The target was the Obg domain of the GTPase Obg from Streptococcus pneumoniae. Its site spanned several strands, the neighbouring loops and part of a helix, a surface rich in arginines with some hydrophobic and acidic side chains among them.

Target sequence: MFLDTAKIKVKAGNGGDGMVAFRREKYVPNGGPWGGDGGRGGNVVFVVDEGLRTLMDFRYNRHFKADSGEKGMTKGMHGRGAEDLRVRVPQGTTVRDAETGKVLTDLIEHGQEFIVAHGGRGGRGNIRFATPKNPAPEISENGEPGQERELQLELKIL

The binder was a 63-residue minibinder with three helices, starting from this sequence: MLSVEEKQKIIKIIAKDFIKIEKKYKKNPKKYKEEYEDLRDIVYNLDYKYFGSTDFVDELAKQ

The predicted pose of the binder on its target:
């Protein structure tokens, strides 16, 4: 029994920052809060493809980076979330976190999907922070960073 | 087969523990990193398996 292996780095997208914005209203200096949330960052997702037989492609493509979410906008509009980065892997691939040595999953069935790096959540816009004491706050959250992982892929070849 | 409502209930149960450990992780990352990352993998991958996105867990965590 031979073992085909590859070590790769995956980086999920960051969440977009929340926005600080205010409604413009006549005779109201700041108006109410109007900043929307940032969008979520894209996940890195492995997808099992029974047509793939080796980890050879991962000798040439060892870094996978998903897109980040967009910043929140005015009118309470949320930033666009990023699409996931979908990476095809052979059926029968074991995915191991290279840093901890822990098996994350065994990818057995065609079409099976598994998130190997989680995108960052979008930050909340100022509309989320209104209180009776501060009805038009000037604060927002930054987006969360996307997960970064080094993975060991293992495929048994008979 | 699990209904949509049953799938959501299962995720909510796990998400309560995930949100709790996330708060601890943000205060003391070195102590809670392993437990946080384990629960994050479980709950988000379950959301993705059931619903094809991570949106349900994300909304629960924002509340």
């Amino acid at each position: 029994m031979f073992l085909d292996t590859a070590k790769i780095k995956v980086k999920a997208g960051n969440g977009g920052d929340g926005m600080v914005a205010f409604r413009r209203e006549k005779y109201v200096p700041n108006g109410g809060p109007w900043g929307g949330d940032g969008g979520r960052g894209g996940n890195v997702v492995f997808v099992v493809d029974e047509g793939l037989r080796t980890l050879m492609d991962f000798r040439y493509n060892r870094h996978f980076k998903a897109d980040s979410g967009e910043k929140g906008m005015t009118k309470g509009m949320h930033g666009r979330g990023a699409e996931d980065l979908r990476v095809r892997v052979p059926q029968g691939t074991t995915v191991r976190d290279a840093e901890t040595g822990k098996v994350l999953t065994d990818l057995i069935e065609h079409g099976q999907e598994f998130i190997v790096a989680h995108g960052g959540r979008g930050g909340r816009g100022n509309i989320r922070f209104a209180t009776p004491k501060n009805p038009a706050p000037e604060i927002s959250e930054n987006g969360e960073p996307g997960q970064e992982r080094e993975l060991q892929l293992e495929l048994k070849i008979l | 087969m699990l209904s949509v409502e049953e799938k959501q209930k299962i995720i909510k149960i796990i998400a309560k523990d995930f949100i709790k450990i996330e708060k601890k992780y943000k205060k003391n990352p070195k102590k809670y990193k392993e437990e946080y990352e384990d629960l994050r993998d479980i709950v988000y991958n379950l959301d993705y398996k059931y619903f094809g996105s991570t949106d349900f867990v994300d909304e629960l965590a924002k509340q």

Each variant was made from the working design, the best so far, and compared with it. All structures and binding effects here were computed, and however reasonable they look, none was measured.

The first variant swapped binder Lys26 to Glu, Pro29 to Lys and Ala61 to Leu, and predicted affinity fell sharply. Lys26 had formed a salt bridge with target Glu144 while sitting near the like-charged target Arg121. Glu26 engaged neither, Leu61 lost the alanine's faint touch on Arg121, and position 29 made no lasting contact either way. The lost bridge may have contributed, but the swaps could not be separated.

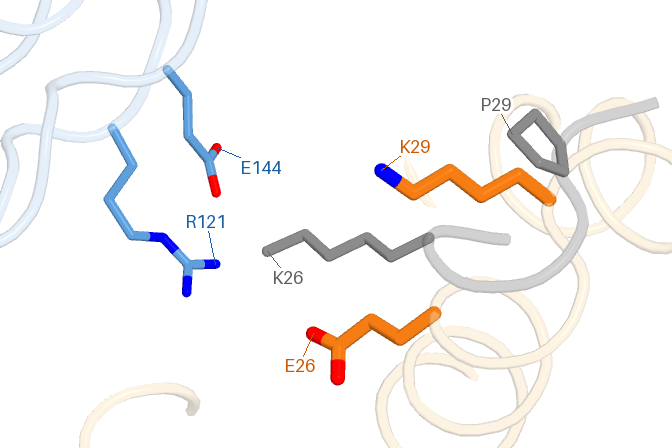
Binder Lys26 to Glu and Pro29 to Lys, with old side chains in gray, new ones in orange, and target Arg121 and Glu144 in blue. Each close-up shows one of several predicted models, with close polar atoms joined by dashes; the description keeps to bonds found in a majority of the models.

Swapping binder Tyr44 to Asp and Asp58 to Glu ranked far lower, with no reliable placement on the target. Tyr44, in the second helix, had rested against target His118. Asp58, in the third, had paired with target Arg40 and lain against target Arg121. Removing a ring and lengthening an acid could each have spoiled the fit.

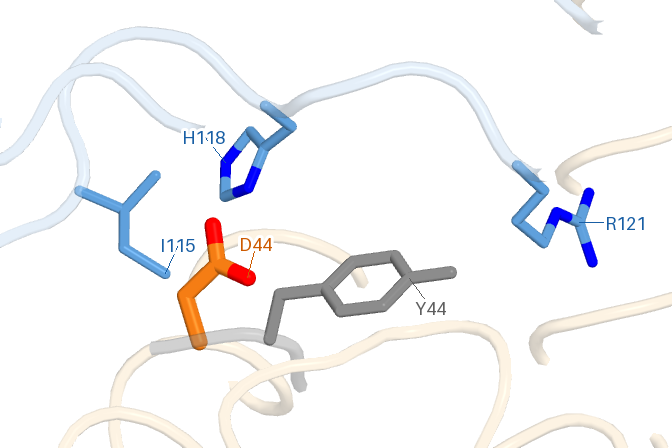
Binder Tyr44 to Asp, overlaid on the earlier design's pose, with target Ile115, His118 and Arg121.

With binder Asp38 to Glu and Asp41 to Gln, predicted affinity fell. Glu38 preserved the salt bridge to target Lys102. Asp41 had hydrogen-bonded to target His118 and paired with Arg149, whereas neutral Gln41 held Arg149 by a hydrogen bond and reached Phe114 and the Ile115 backbone. Binder Asp58 also lost its bridge to target Arg40. New contacts formed elsewhere, but apparently did not make up for these losses.

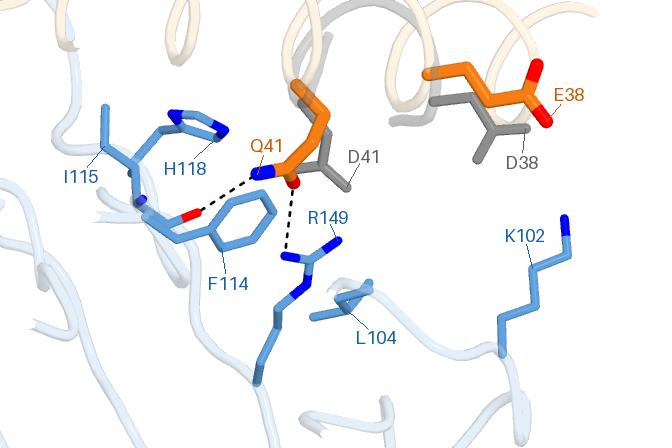
Binder Asp41 to Gln and Asp38 to Glu, with target Lys102, Phe114, Ile115, His118 and Arg149.

The combination of binder Glu22 to Asn, Lys33 to Arg and Asp58 to Gln was predicted to be very harmful, leaving no trustworthy pose. Lys33 had only grazed target Glu99, but Glu22 and Asp58 had been paired with target Arg121 and Arg40, respectively. Neutralizing acids that faced such a positive surface was the likeliest cause.

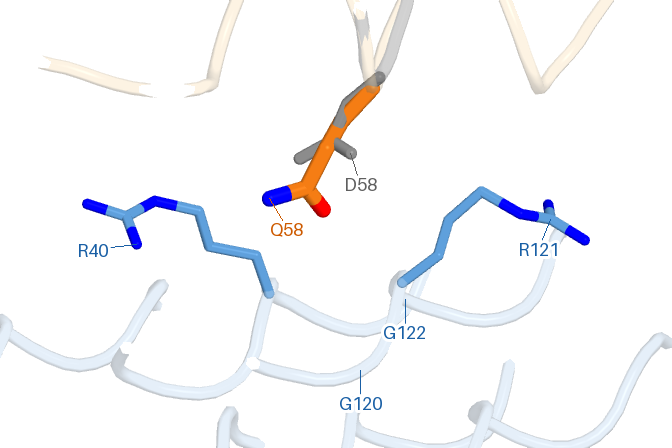
Binder Asp58 to Gln, with target Arg40, Gly120, Arg121 and Gly122.

Next came binder Glu34 to Gln and Lys62 to Asp, and predicted affinity rose. Lys62, near the end of the third helix, had placed a positive charge close to target Arg128. Asp62 instead formed salt bridges with target Arg124 and Arg128, and its backbone hydrogen-bonded to Arg124. Gln34 merely brushed target Thr100, so turning repulsion into attraction probably mattered more. Binder Glu37 and Tyr48 also gained hydrogen bonds to target Gln147 and Glu113, respectively. This became the working design.

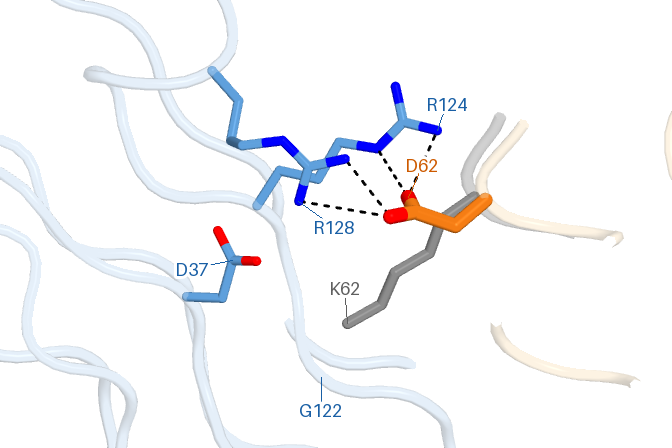
Binder Lys62 to Asp, with target Gly122, Arg124 and Arg128.

A variant carrying binder Glu37 to Trp, Asn45 to Gln and Asp58 to Glu ranked much lower and could not be docked with confidence. Asn45 had nestled against target Phe114 and Ile115 while hydrogen-bonding to the Ile115 backbone. Such a bond depends on reach, so a longer amide may have fitted poorly. The bulky Trp37, replacing the partner of target Gln147, and the longer Glu58 were also suspects.

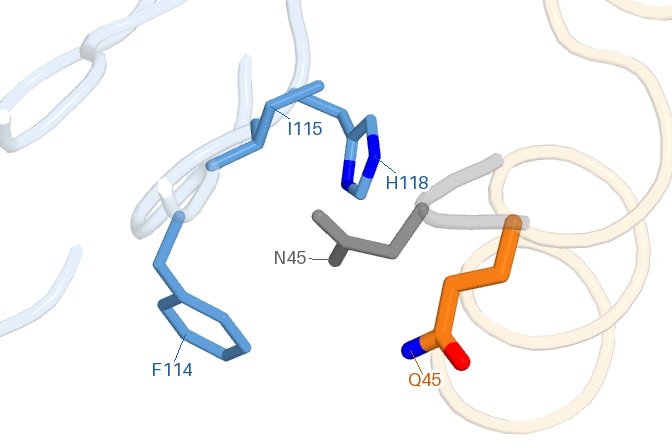
Binder Asn45 to Gln, with target Phe114, Ile115 and His118.

Binder Glu37 to Arg together with Asp58 to Glu was predicted to be harmful. Arg37 gave up the hydrogen bond to target Gln147 and brought its charge near target Arg149. Glu58 only skimmed target Arg40 and Arg121, and binder Asp62 lost its backbone bond to target Arg124. Although Glu58 kept the negative charge, it did not reproduce the aspartate's salt bridge, suggesting that length mattered here too.

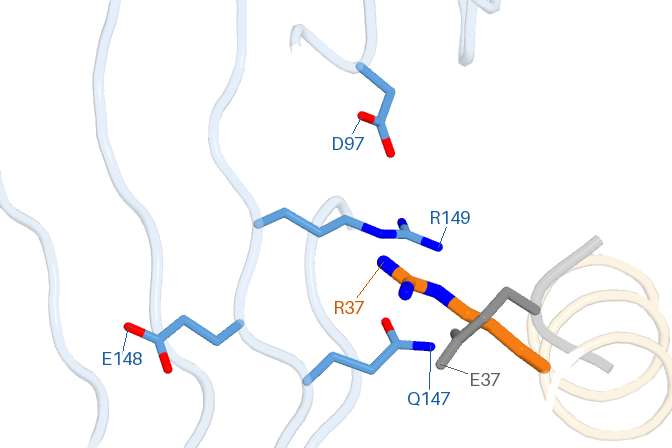
Binder Glu37 to Arg, with target Asp97, Gln147, Glu148 and Arg149.

When binder Arg40 was swapped to Leu, Thr54 to Val and Ala61 to Val, the variant ranked higher. Leu40 still lay against target His118, though without the arginine's hydrogen bond to its backbone. Val54, in the loop before the third helix, traded a hydrogen bond to target Arg40 for packing against it, and Val61 settled onto target Arg121. An arginine's long stem can accommodate small hydrophobic neighbours, which may explain the gain. Binder Tyr44 also acquired a hydrogen bond to target Arg40, while binder Glu37 lost its bond to target Gln147. All three swaps entered the working design.

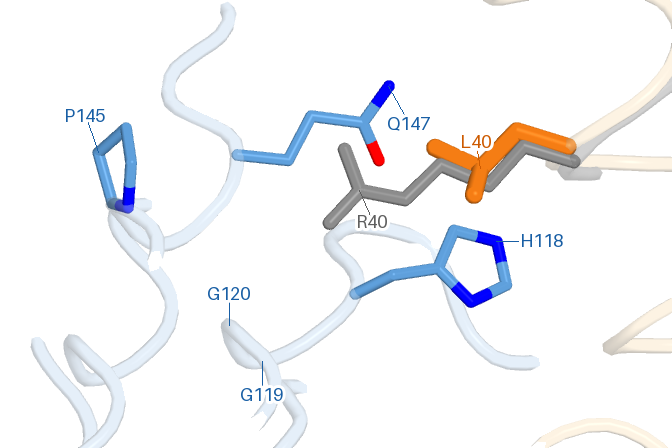
Binder Arg40 to Leu, with target His118, Gly119, Gly120, Pro145 and Gln147.

Predicted affinity fell steeply with binder Tyr44 to Gly and Tyr48 to Arg, and no dependable pose emerged. Tyr48 had covered target Val45, Glu113 and Ile115 and hydrogen-bonded to Glu113, and Tyr44 had bonded to target Arg40. Glycine offered no side chain and tends to weaken helices, while arginine was probably a poor substitute for a ring on this partly hydrophobic patch.

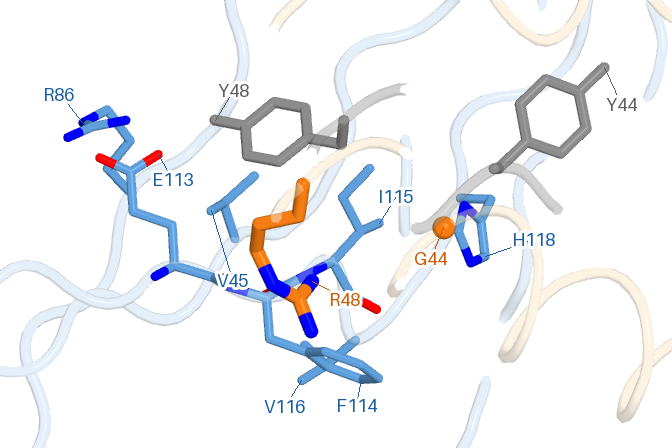
Binder Tyr48 to Arg and Tyr44 to Gly, overlaid on the earlier design's pose, with target Val45, Arg86, Glu113, Ile115 and His118.

Swapping binder Met1 to Asp and Leu40 back to Arg was predicted to be helpful. The contacts did not explain why: position 1 had no persistent partner, Arg40 leaned on target His118 as leucine had, and binder Val61 lost its packing on target Arg121. An acid near a helix's N-terminus can stabilize it, but that remained conjecture. The result did suggest that Leu40 had not been essential to the earlier gain. Both swaps were carried into the working design.

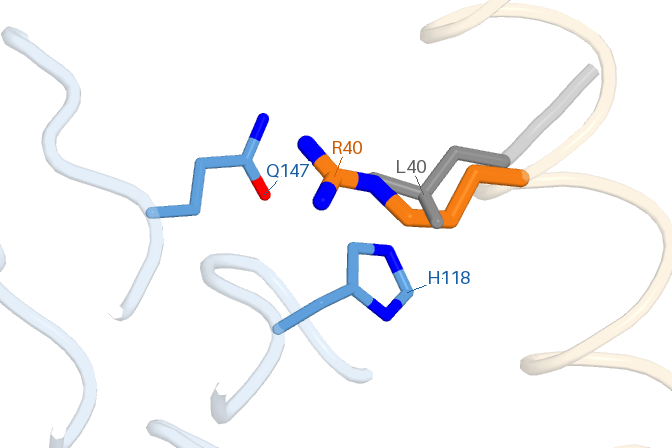
Binder Leu40 to Arg, with target His118 and Gln147.

The variant with binder Glu37 to Asp and Asn45 to Leu ranked far lower, and its position on the target was uncertain. Glu37 had been only a glancing neighbour of target Gln147, which made Asn45 the stronger suspect. Leucine is similar in size, but its side chain cannot hydrogen-bond to the backbone of target Ile115.

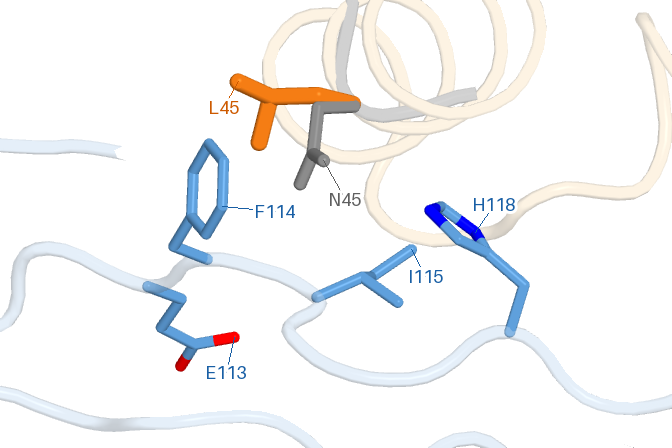
Binder Asn45 to Leu, overlaid on the earlier design's pose, with target Glu113, Phe114, Ile115 and His118.

Binder Arg40 to Met, Asp41 to Asn and Asp62 to His together brought a large fall in predicted affinity. Met40 maintained the packing on target His118. Asn41 kept the hydrogen bond to His118 but lost the salt bridge to target Arg149, and His62 made only light contact, without the bridges to target Arg124 and Arg128. Binder Tyr44 also lost a hydrogen bond to target Arg121. The missing negative charges were the most plausible explanation.

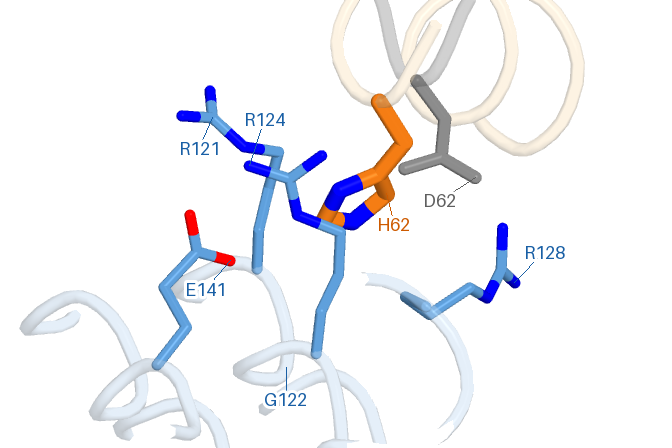
Binder Asp62 to His, with target Arg121, Gly122, Arg124, Arg128 and Glu141.

Changing binder Tyr44 to Phe and Tyr48 to Phe lowered predicted affinity. These swaps removed only the hydroxyl groups. Phe48 still covered target Val45, Glu113 and Ile115 but could not hydrogen-bond to Arg86 or Glu113. Phe44 lost the bonds to target Arg40 and Arg121 and sat loosely at the interface. At least one hydroxyl therefore seemed to contribute beyond what the rings supplied.

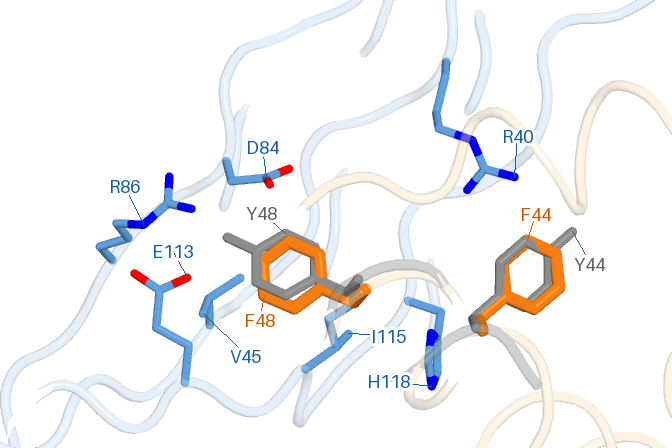
Binder Tyr48 to Phe and Tyr44 to Phe, with target Arg40, Val45, Arg86, Glu113, Ile115 and His118.

A variant combining binder Lys33 to Asn, Glu37 to Gln and Tyr44 to Trp ranked lower. Asn33 lost a marginal contact with target Glu99, while Gln37 hydrogen-bonded to target Gln147. Trp44 gave up the tyrosine's bonds to target Arg40 and Arg121 and packed against target His118, which binder Arg40 no longer did. Despite new contacts elsewhere, the larger ring seemed a poor exchange for the hydroxyl.

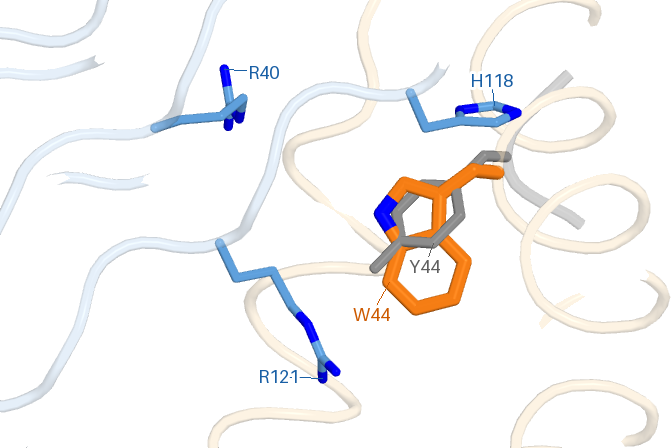
Binder Tyr44 to Trp, with target Arg40, His118 and Arg121.

Pairing binder Glu37 to Arg with Asp38 to Ser was predicted to be harmful. Arg37 found a salt bridge with target Glu99 this time, but Ser38 reduced the bridge with target Lys102 to a hydrogen bond. The original charge pair may have been worth more, although Arg37, which had lowered no variant on its own but appeared only in lower-ranked ones, could also have contributed.

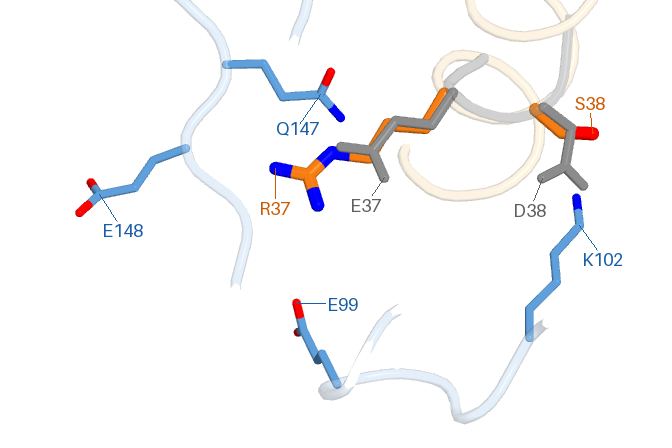
Binder Glu37 to Arg and Asp38 to Ser, with target Glu99, Lys102, Gln147 and Glu148.

With binder Gln34 to Asp, Asp38 to Trp and Val54 to Phe, predicted affinity dropped greatly and no convincing pose was found. Gln34 had been peripheral, just reaching target Thr100 and Lys102. Trp38 removed the acid that paired with Lys102, and Phe54 put a large ring where valine had fitted against target Arg40. Lost charge pairing, crowding or both could have been responsible.

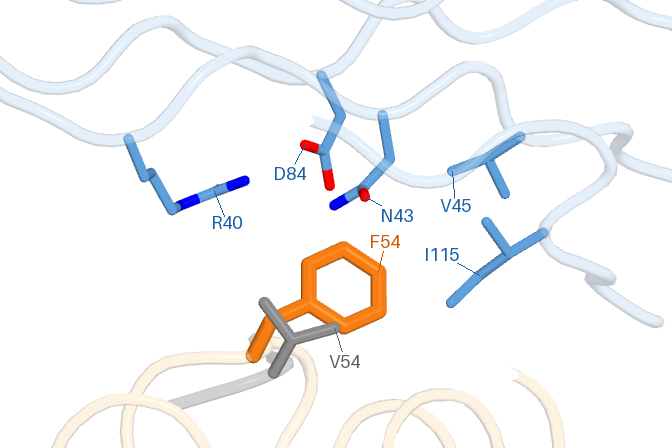
Binder Val54 to Phe, with target Arg40, Asn43, Val45, Asp84 and Ile115.

The best design overall was the one that had gained Asp1 and recovered Arg40. It ranked far higher than the start and had a confidently predicted interface, carrying the binder swaps Met1 to Asp, Glu34 to Gln, Thr54 to Val, Ala61 to Val and Lys62 to Asp.

Final sequence: DLSVEEKQKIIKIIAKDFIKIEKKYKKNPKKYKQEYEDLRDIVYNLDYKYFGSVDFVDELVDQ

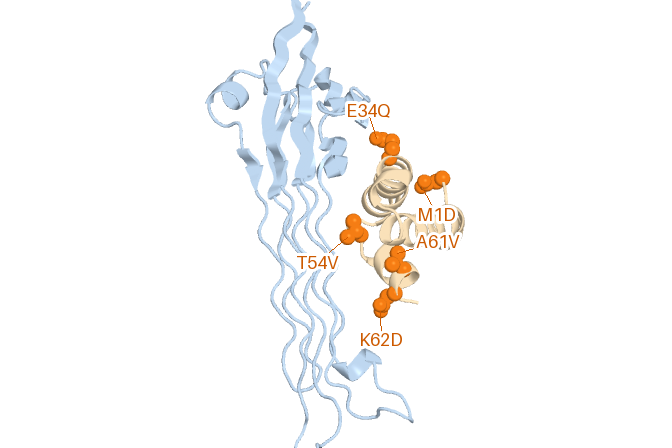
The whole final complex, with the target in pale blue, the binder in pale orange and side chains that differ from the start as orange spheres.

Because swaps always came in groups, the preference at any one position was an inference. The predictions chiefly favored binder acids facing the target's positive charges: Glu22 against Arg121, Asp38 against Lys102, Asp41 against Arg149, Asp58 against Arg40, and Asp62 against Arg124 and Arg128. At binder position 58, they favored the short aspartate over glutamate.

Along the binder's second helix, they favored Asn45 for reaching the target Ile115 backbone, Tyr48 for covering target Val45 and Ile115 while bonding to Arg86 and Glu113, and Tyr44 for bonding to target Arg40 and Arg121. Binder position 40 could pack on target His118 with either arginine or leucine, and a compact valine at 54 suited target Arg40. The changes to avoid, according to the predictions, were neutralizing the paired acids, placing a positive charge at 62, stripping both tyrosine hydroxyls, replacing Asn45, and introducing bulky rings at 38 and 54.